An antibody approaching this site on a sporulation protein from Butyrivibrio faced a mixed chemical problem. The surface was built mostly from strands, with backbone groups available for hydrogen bonding, and its hydrophobic side chains lay among charged ones. Covering the greasy parts risked burying a polar group without a partner.

Target sequence: MKEFSPIITIHGNKELYIENFKKIYELRNELVKIMTDESIVNIKGNNLYVEYMNDSDIKIIGNLSEVKLSEV

Starting antibody Fv: VH: EVQLVESGGGLVQPGRSLRLSCTTSGFTFSDSVMSWFRQAPGKGLEWVGFIFNKALRYTAEYAAFVKGRFTISRDDSRSIAYLQMTSLKPEDTAVYYCSRSYYVIYEFEYWGQGTLVTVSS VL: DILMTQTPLSLSVTPGQPASISCKSSQSLQLAPGISDLYWYLQKPGQSPQLLIYELSNRASGVPERFSGSGSGTDFTLKIRRVEAEDVGVYYCMQGLKGPLTFGQGTKVEIK

Here is the predicted structure of the unmutated complex.
């Protein structure tokens, strides 16, 4: 089912939270790629982990160095 | 060359336990999601469960029929995934396959040859 | 659970002719416009399954161009433009949108 736009929240350089994500494309301790309706959210850093997730929301923690949005 | 080799299958009595191993090589195991599938003789494919990598804290998910009887685990230092089966039932009789998803979770491109588990009196 | 229903369950094809396999899901598999979390596998006789198509229409590495996937929402189709002898086996669709991951019943393709 189609949803509204994703909401990306970043707290400092330690936490990143996405509401309304669609799929995890890549998940490594140095690189996380999350698909949304509008973009792929590319997250670089180190010690990246998923703190929690459900069907539509995901929270990444660790040392964030770059967050980039690219086309789907 | 990517290789996955399942082992540990055999004939077991109902109610007993068995551990399957998936020995792998040719890829970065620690980045992979490892999955188990099964196929009863003459039947279709069925997903058993998978285990995520370290970034998801090695959490595992299982099909409903597992009902706590199976546990998937992994040893990243040895590049081996495991399927621990307990309280085995005749309906668990199947060829068990392991597979991995590299960077696209749920895209299971490479599969092992399978190992047969027969649960019978 | 998302139910996956394939038709036909068996198909006998003359070499060089097209083949088409339908897969229907009980819920939409759409991830984004033109992208659905729908996969196709082939299990050749005596072999392990092999991935043919991922995310609706993307051919896996080494899969011939005669294989194509299409569809939207809940209705999906795998087409083989010109069937070859090596294409015999059982074809399965699978959804990856929600756990548990579920397969269709399989479509056995044989050569006449």
């Amino acid at each position: 089912m189609k949803e509204f736009s994703p909401i990306i929240t970043i707290h400092g350089n330690k936490e990143l939270y996405i509401e309304n994500f669609k799929k995890i494309y890549e998940l490594r301790n140095e690189l996380v790629k999350i698909m949304t309706d509008e973009s792929i959210v590319n997250i670089k850093g180190n010690n990246l982990y998923v703190e929690y997730m459900n069907d539509s929301d995901i929270k990444i923690i660790g040392n964030l160095s770059e967050v980039k949005l690219s086309e789907v | 060359e990517v290789q996955l080799v399942e082992s540990g299958g055999g004939l077991v009595q109902p109610g007993r336990s068995l551990r399957l191993s998936c020995t792998t090589s040719g890829f970065t195991f620690s980045d992979s999601v490892m999955s188990w599938f099964r196929q009863a003789p003459g039947k279709g494919l069925e997903w058993v469960g998978f285990i995520f990598n370290k970034a998801l804290r090695y959490t595992a998910e299982y099909a409903a029929f597992v009902k706590g009887r199976f546990t998937i685990s992994r040893d990243d230092s040895r590049s081996i995934a495991y399927l621990q089966m307990t309280s085995l039932k005749p309906e668990d009789t199947a060829v068990y396959y392991c597979s991995r998803s590299y960077y696209v979770i749920y895209e299971f491109e490479y599969w092992g040859q399978g190992t047969l588990v027969t649960v019978s009196s | 659970d998302i139910l996956m229903t394939q038709t036909p369950l068996s198909l006998s094809v003359t070499p060089g002719q097209p083949a088409s396999i339908s897969c229907k899901s009980s819920q939409s598999l759409q991830l984004a416009p033109g992208i659905s979390d729908l996969y196709w596998y082939l299990q050749k006789p005596g072999q392990s399954p092999q991935l043919l198509i991922y995310e609706l229409s993307n051919r896996a590495s080494g899969v011939p161009e005669r294989f194509s996937g299409s569809g939207s929402g809940t209705d999906f189709t795998l087409k083989i433009r010109r069937v070859e002898a090596e294409d015999v086996g059982v074809y399965y669709c699978m959804q990856g949108l929600k756990g548990p991951l579920t397969f269709g019943q399989g479509t056995k393709v044989e050569i006449k």

All structures and binding effects here were computed, and none was tested experimentally. Numbering runs sequentially along each chain rather than following an antibody scheme.

In the starting design, which was the first baseline, heavy CDR-H2 lay against target L27, Y49, V50 and M53, while CDR-H3 ran along target I24 to L27. Light D37, Y39 and E55 surrounded target K23.

The variant with heavy A55G and I105F was predicted to bind better and became the baseline. In CDR-H2, glycine gave up alanine's contacts with target L27 and R28 but kept the backbone hydrogen bond to target V50. In CDR-H3, phenylalanine still touched target I24 but no longer L27. Light A32 and I35 newly reached target D37 and V72, respectively, suggesting that the antibody had settled differently, though neither mutation could be credited alone.

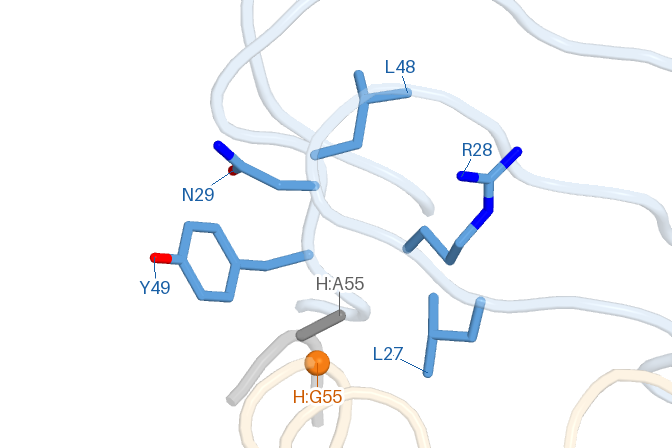
Heavy A55G is shown near target L27, R28 and Y49, with the old side chain gray, the new one orange and target residues blue. Here and below, any dashes link polar atoms that lie close in one sampled model; the description keeps to bonds found in a majority of the models.

With heavy G55A, F105P and Y106H, the antibody was expected to grip more loosely than the baseline, which stayed in place. Alanine regained target L27, but proline lost target I24, histidine lost target K23, and the new light-chain contacts vanished. Proline lacks a backbone NH and restricts the chain, so it may have suited a loop lying along a strand poorly.

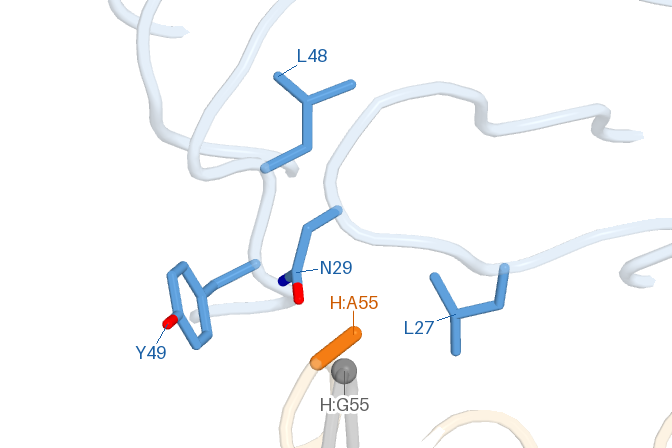
Heavy G55A is shown near target L27, N29 and Y49.

Heavy D31G and G55K with light A32G greatly weakened predicted binding and were discarded. Heavy D31 had rested against target R28, and light A32 against target D37, both contacts that glycine could hardly supply. Lysine also added bulk where heavy G55 bonded to the target backbone. No reliable bound arrangement emerged, leaving these explanations tentative.

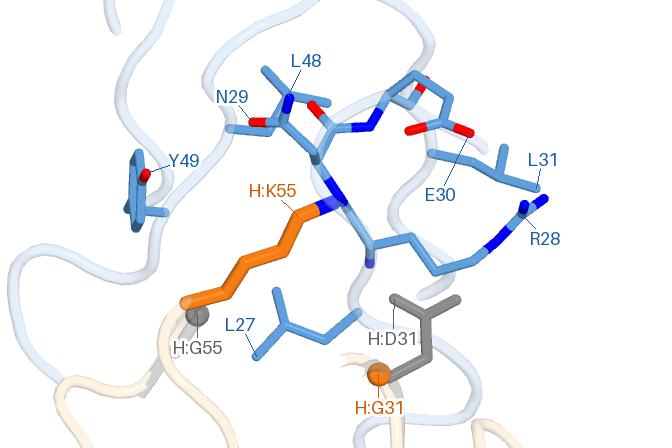
Heavy G55K and D31G are overlaid on the baseline pose near target L27, R28 and Y49.

For heavy F105A with light D37L, the modeled interface was far worse and its geometry uncertain, so the baseline stood. The pair removed both the ring against target I24 and a salt bridge to target K23. Leucine resembles aspartate in shape but cannot offset a lysine's charge.

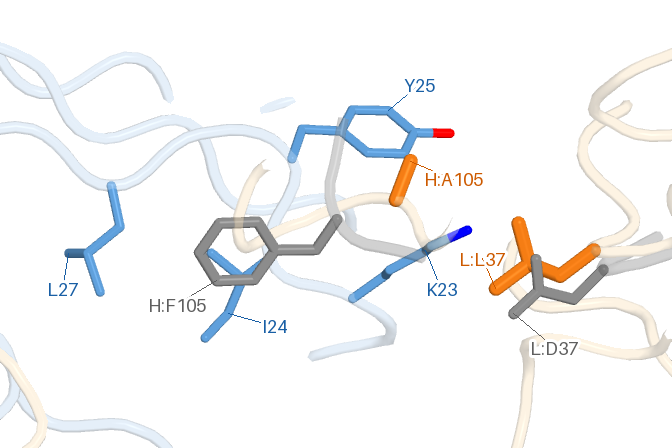
Heavy F105A and light D37L are overlaid on the baseline pose near target K23, I24 and Y25.

Once heavy V33L, R57Q, Y102D and Y103H were made, the predicted grip tightened, and this variant became the baseline. Heavy R57 had only grazed target Y49, V50 and E51, whereas glutamine hydrogen-bonded to the V50 backbone. Histidine merely brushed target Y25 and E26, where tyrosine had leaned on E26. Heavy positions 33 and 102 had no consistent contact before or after. The new hydrogen bond was a plausible, though not isolated, source of the gain.

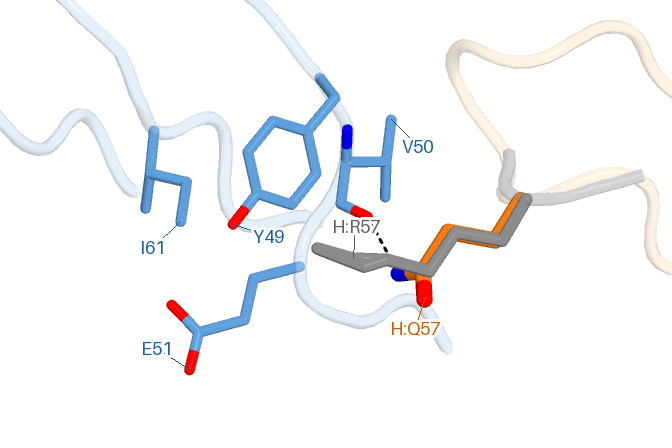
Heavy R57Q is shown near target Y49, V50 and E51.

Heavy Q57R and F105V weakened predicted binding and were not kept. Arginine lay against target Y49 in place of glutamine's bond to the V50 backbone, while valine still reached target I24. This supported a role for the amide, although the smaller side chain at heavy 105 could also have mattered.

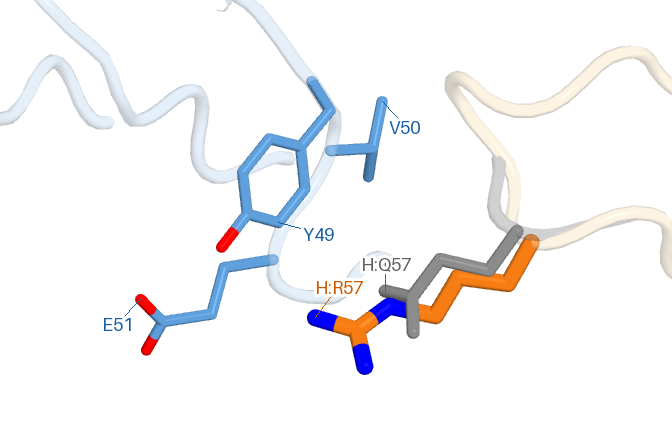
Heavy Q57R is shown near target Y49, V50 and E51.

The variant with heavy G55S and light Y39E was predicted to bind far worse and was dropped. Heavy G55 had bonded to target V50, and light Y39 to target K23. Glutamate might seem a natural partner for lysine, but it is shorter than tyrosine and would have joined an already acidic cluster. With no dependable model of the complex, serine remained equally suspect.

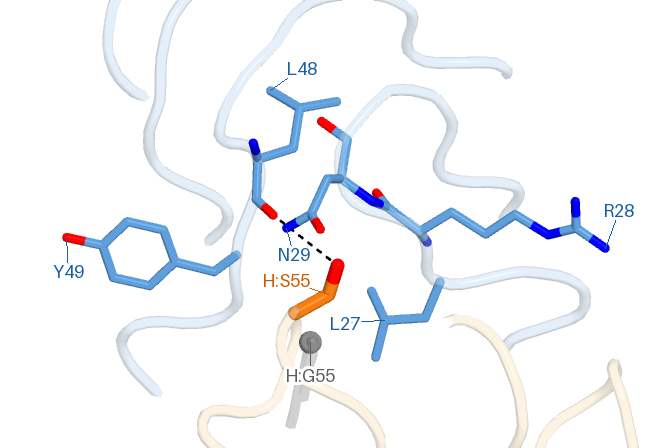
Heavy G55S is shown near target L27, R28 and Y49.

With heavy L56R and light L31P and A32P, the expected grip was much looser, and the baseline remained. Heavy L56 had nestled among target L27, V50 and M53, an unwelcoming place for a charge. Consecutive prolines may also have distorted CDR-L1, where the replaced residues had touched target M35 and D37. The variant could not be placed with confidence.

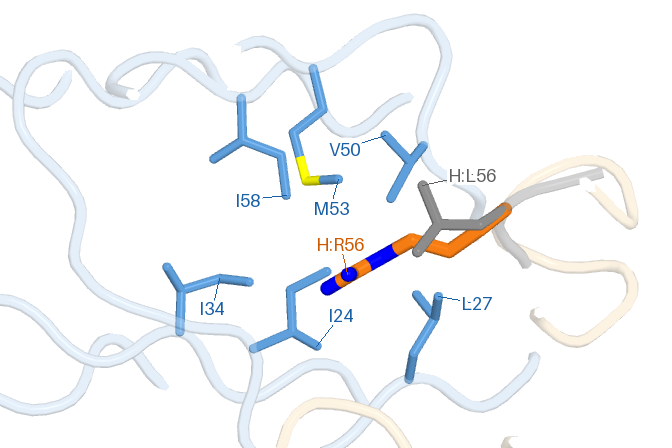
Heavy L56R is overlaid on the baseline pose near target L27, V50 and M53.

Heavy F52Y and E107A with light L97K strengthened predicted binding and were carried forward as the baseline. None of these positions touched the target consistently, before or after. Heavy F105, however, gained a backbone hydrogen bond to target K23. An indirect adjustment of CDR-H3 was possible, but the contacts did not reveal which mutation helped.

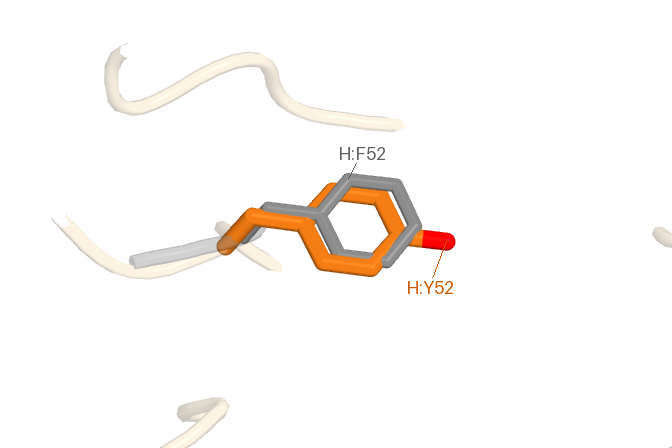
Heavy F52Y is shown, with no target residue close enough to draw.

For heavy S101A, H103D and F105I, the computed interface was worse, so the baseline stayed. Heavy H103 had by then been hydrogen-bonding to target E26, and aspartate put a negative charge beside that glutamate, probably causing repulsion. Isoleucine kept the contacts with target K23 and I24 but lost phenylalanine's backbone bond to target Y25. Heavy position 101 had no lasting contact either way.

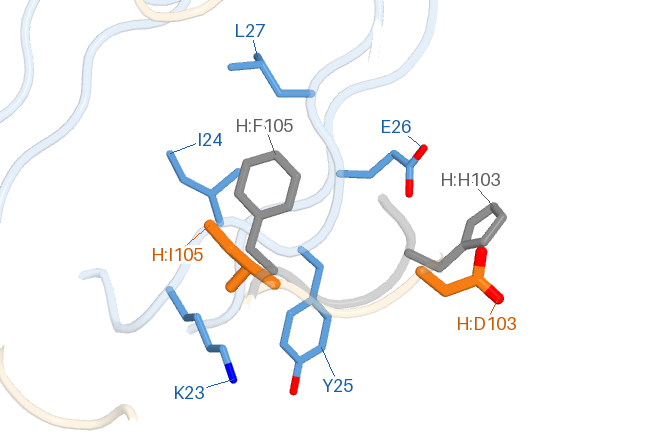
Heavy F105I and H103D are shown near target I24, Y25 and E26.

Once heavy F105Q and light D37G were made, the modeled grip loosened, and both were set aside. Glutamine touched target K23 and I24 and bonded to the I24 backbone, while heavy Y106 leaned on K23. These contacts apparently failed to offset the loss of the backbone bond to target Y25 and of light D37's salt bridge to K23.

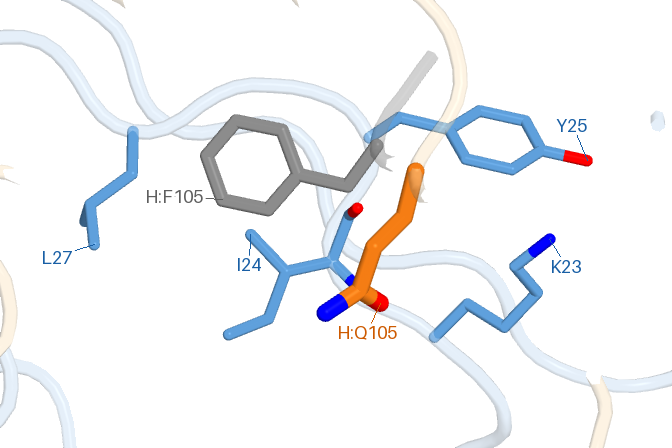
Heavy F105Q is shown near target K23, I24 and Y25.

Heavy D31N and F105V with light E55G sharply weakened predicted binding, yielded no trustworthy complex and were discarded. Light E55 had formed a salt bridge with target K23 and both touched and hydrogen-bonded to target Y25, none of which a glycine could be expected to replace. The other mutations removed a charge beside target R28 and the ring against target I24, so the cause could have been shared.

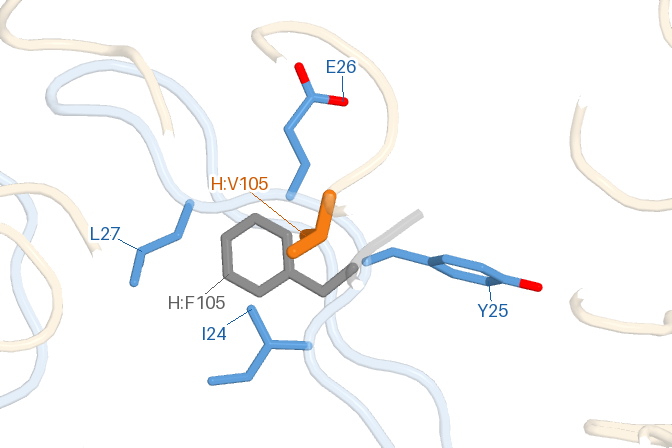
Heavy F105V is shown near target I24, Y25 and E26.

The variant with heavy D31T and V104A was predicted to bind far worse, leaving the baseline unchanged. Threonine removed the negative charge near target R28, and alanine trimmed the side chain that had covered target Y25. Both contacts may have mattered despite their modest size, although the variant's placement was too uncertain to tell.

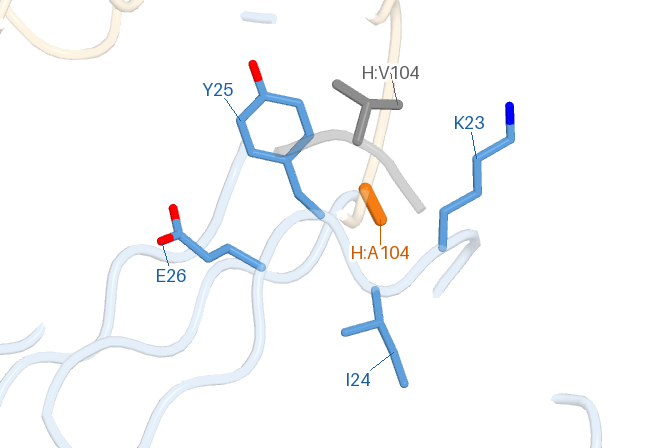
Heavy V104A is shown near target I24, Y25 and E26.

With heavy N53I, L56P and Y106W plus light D37N, the expected grip was far looser, and the variant was dropped. Isoleucine could not supply heavy N53's side-chain hydrogen bond to the target L27 backbone, and proline replaced the leucine in the hydrophobic patch. Tryptophan enlarged a residue that had only skimmed target K23, while asparagine neutralized one of that lysine's partners. No credible bound structure was available to separate these effects.

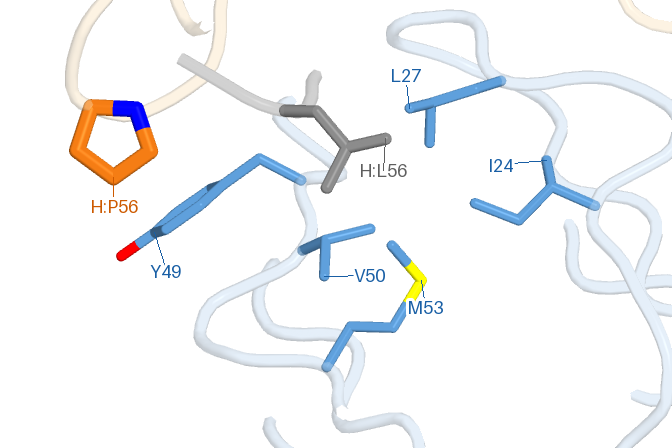
Heavy L56P is overlaid on the baseline pose near target L27, V50 and M53.

Heavy D31Y and light D37W greatly weakened predicted binding and were not retained. Each exchanged a small acid next to a basic residue, target R28 and K23 respectively, for a large ring. Aromatic rings can pair with cations, but here lost charge or crowding probably dominated, and the binding geometry was unresolved.

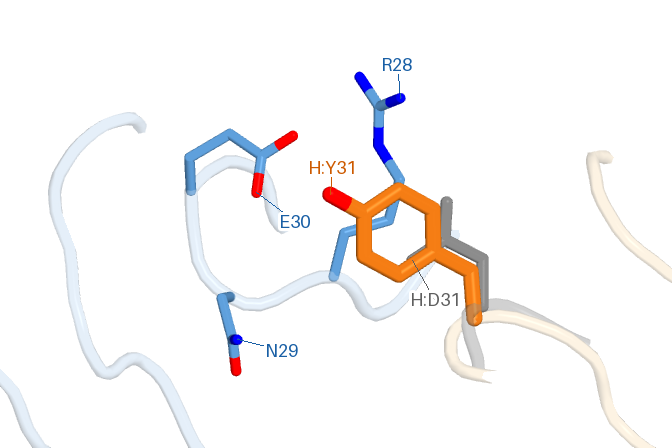
Heavy D31Y is overlaid on the baseline pose near target R28, N29 and E30.

For heavy Y58L, H103Y, F105T and A107N, the modeled interface was far worse, so the baseline held. Tyrosine lay against target E26 and R28 but lacked histidine's hydrogen bond to E26. Threonine touched target Y25 but lost the contact with I24 and the backbone bonds to K23 and Y25. Heavy L56 and V104 now reached target I24, while heavy positions 58 and 107 stayed uninvolved. The added nonpolar contact seemed a poor substitute for the lost hydrogen bonds.

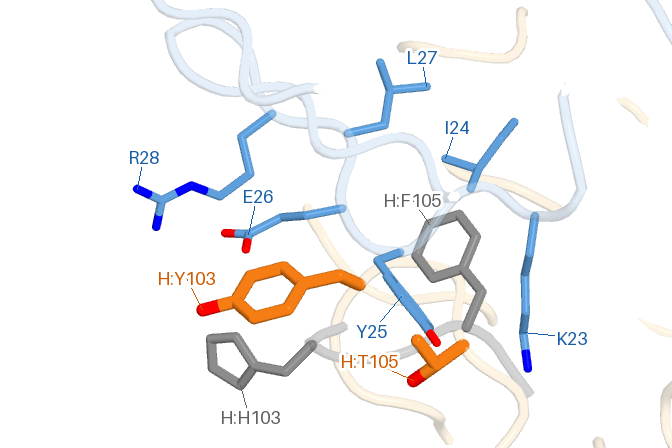
Heavy F105T and H103Y are shown near target I24, Y25, E26 and R28.

Once heavy L56F and Y106F and light P33T and D37H were made, the predicted grip became much looser, with no convincing bound arrangement, and the baseline stood. Phenylalanine may have been too bulky for leucine's place among target L27, V50 and M53, and histidine removed an acid from beside target K23. Heavy Y106 and light P33 had made only glancing contact with target K23 and D37, respectively.

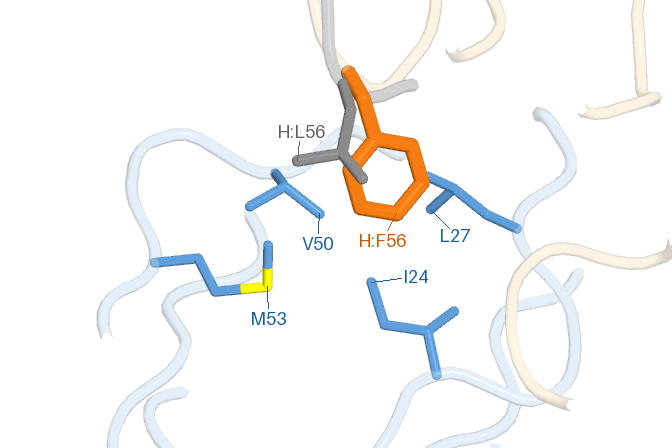
Heavy L56F is overlaid on the baseline pose near target L27, V50 and M53.

The best design carried heavy V33L, F52Y, A55G, R57Q, Y102D, Y103H, I105F and E107A, together with light L97K. It was predicted to bind far better than the start, with a confidently modeled interface.

Final antibody Fv: VH: EVQLVESGGGLVQPGRSLRLSCTTSGFTFSDSLMSWFRQAPGKGLEWVGFIYNKGLQYTAEYAAFVKGRFTISRDDSRSIAYLQMTSLKPEDTAVYYCSRSDHVFYAFEYWGQGTLVTVSS VL: DILMTQTPLSLSVTPGQPASISCKSSQSLQLAPGISDLYWYLQKPGQSPQLLIYELSNRASGVPERFSGSGSGTDFTLKIRRVEAEDVGVYYCMQGKKGPLTFGQGTKVEIK

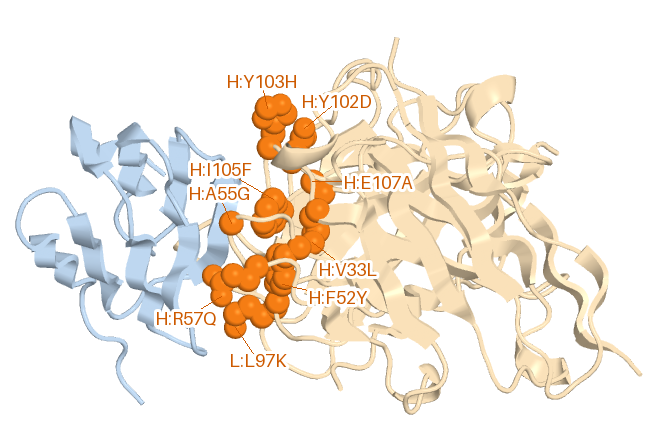
The final complex is shown with the target pale blue, the antibody pale orange and the side chains that differ from the start as orange spheres.

Because mutations came in groups, the preferences at individual positions remained inferences. The predictions favored acids at light 37 and 55 and tyrosine at light 39 around target K23, plus aspartate at heavy 31 beside target R28. Along the target strand, they favored histidine at heavy 103 for E26, valine at heavy 104 for Y25, and phenylalanine at heavy 105 for I24, with its backbone bonded to K23 and Y25. In CDR-H2, they favored leucine at heavy 56 in the hydrophobic patch, glycine at heavy 55, and amides at heavy 53 and 57 for the target backbone. They disfavored stripping target K23 of its partners, placing an acid beside target E26, adding charge or bulk at heavy 56, and introducing proline at contact positions.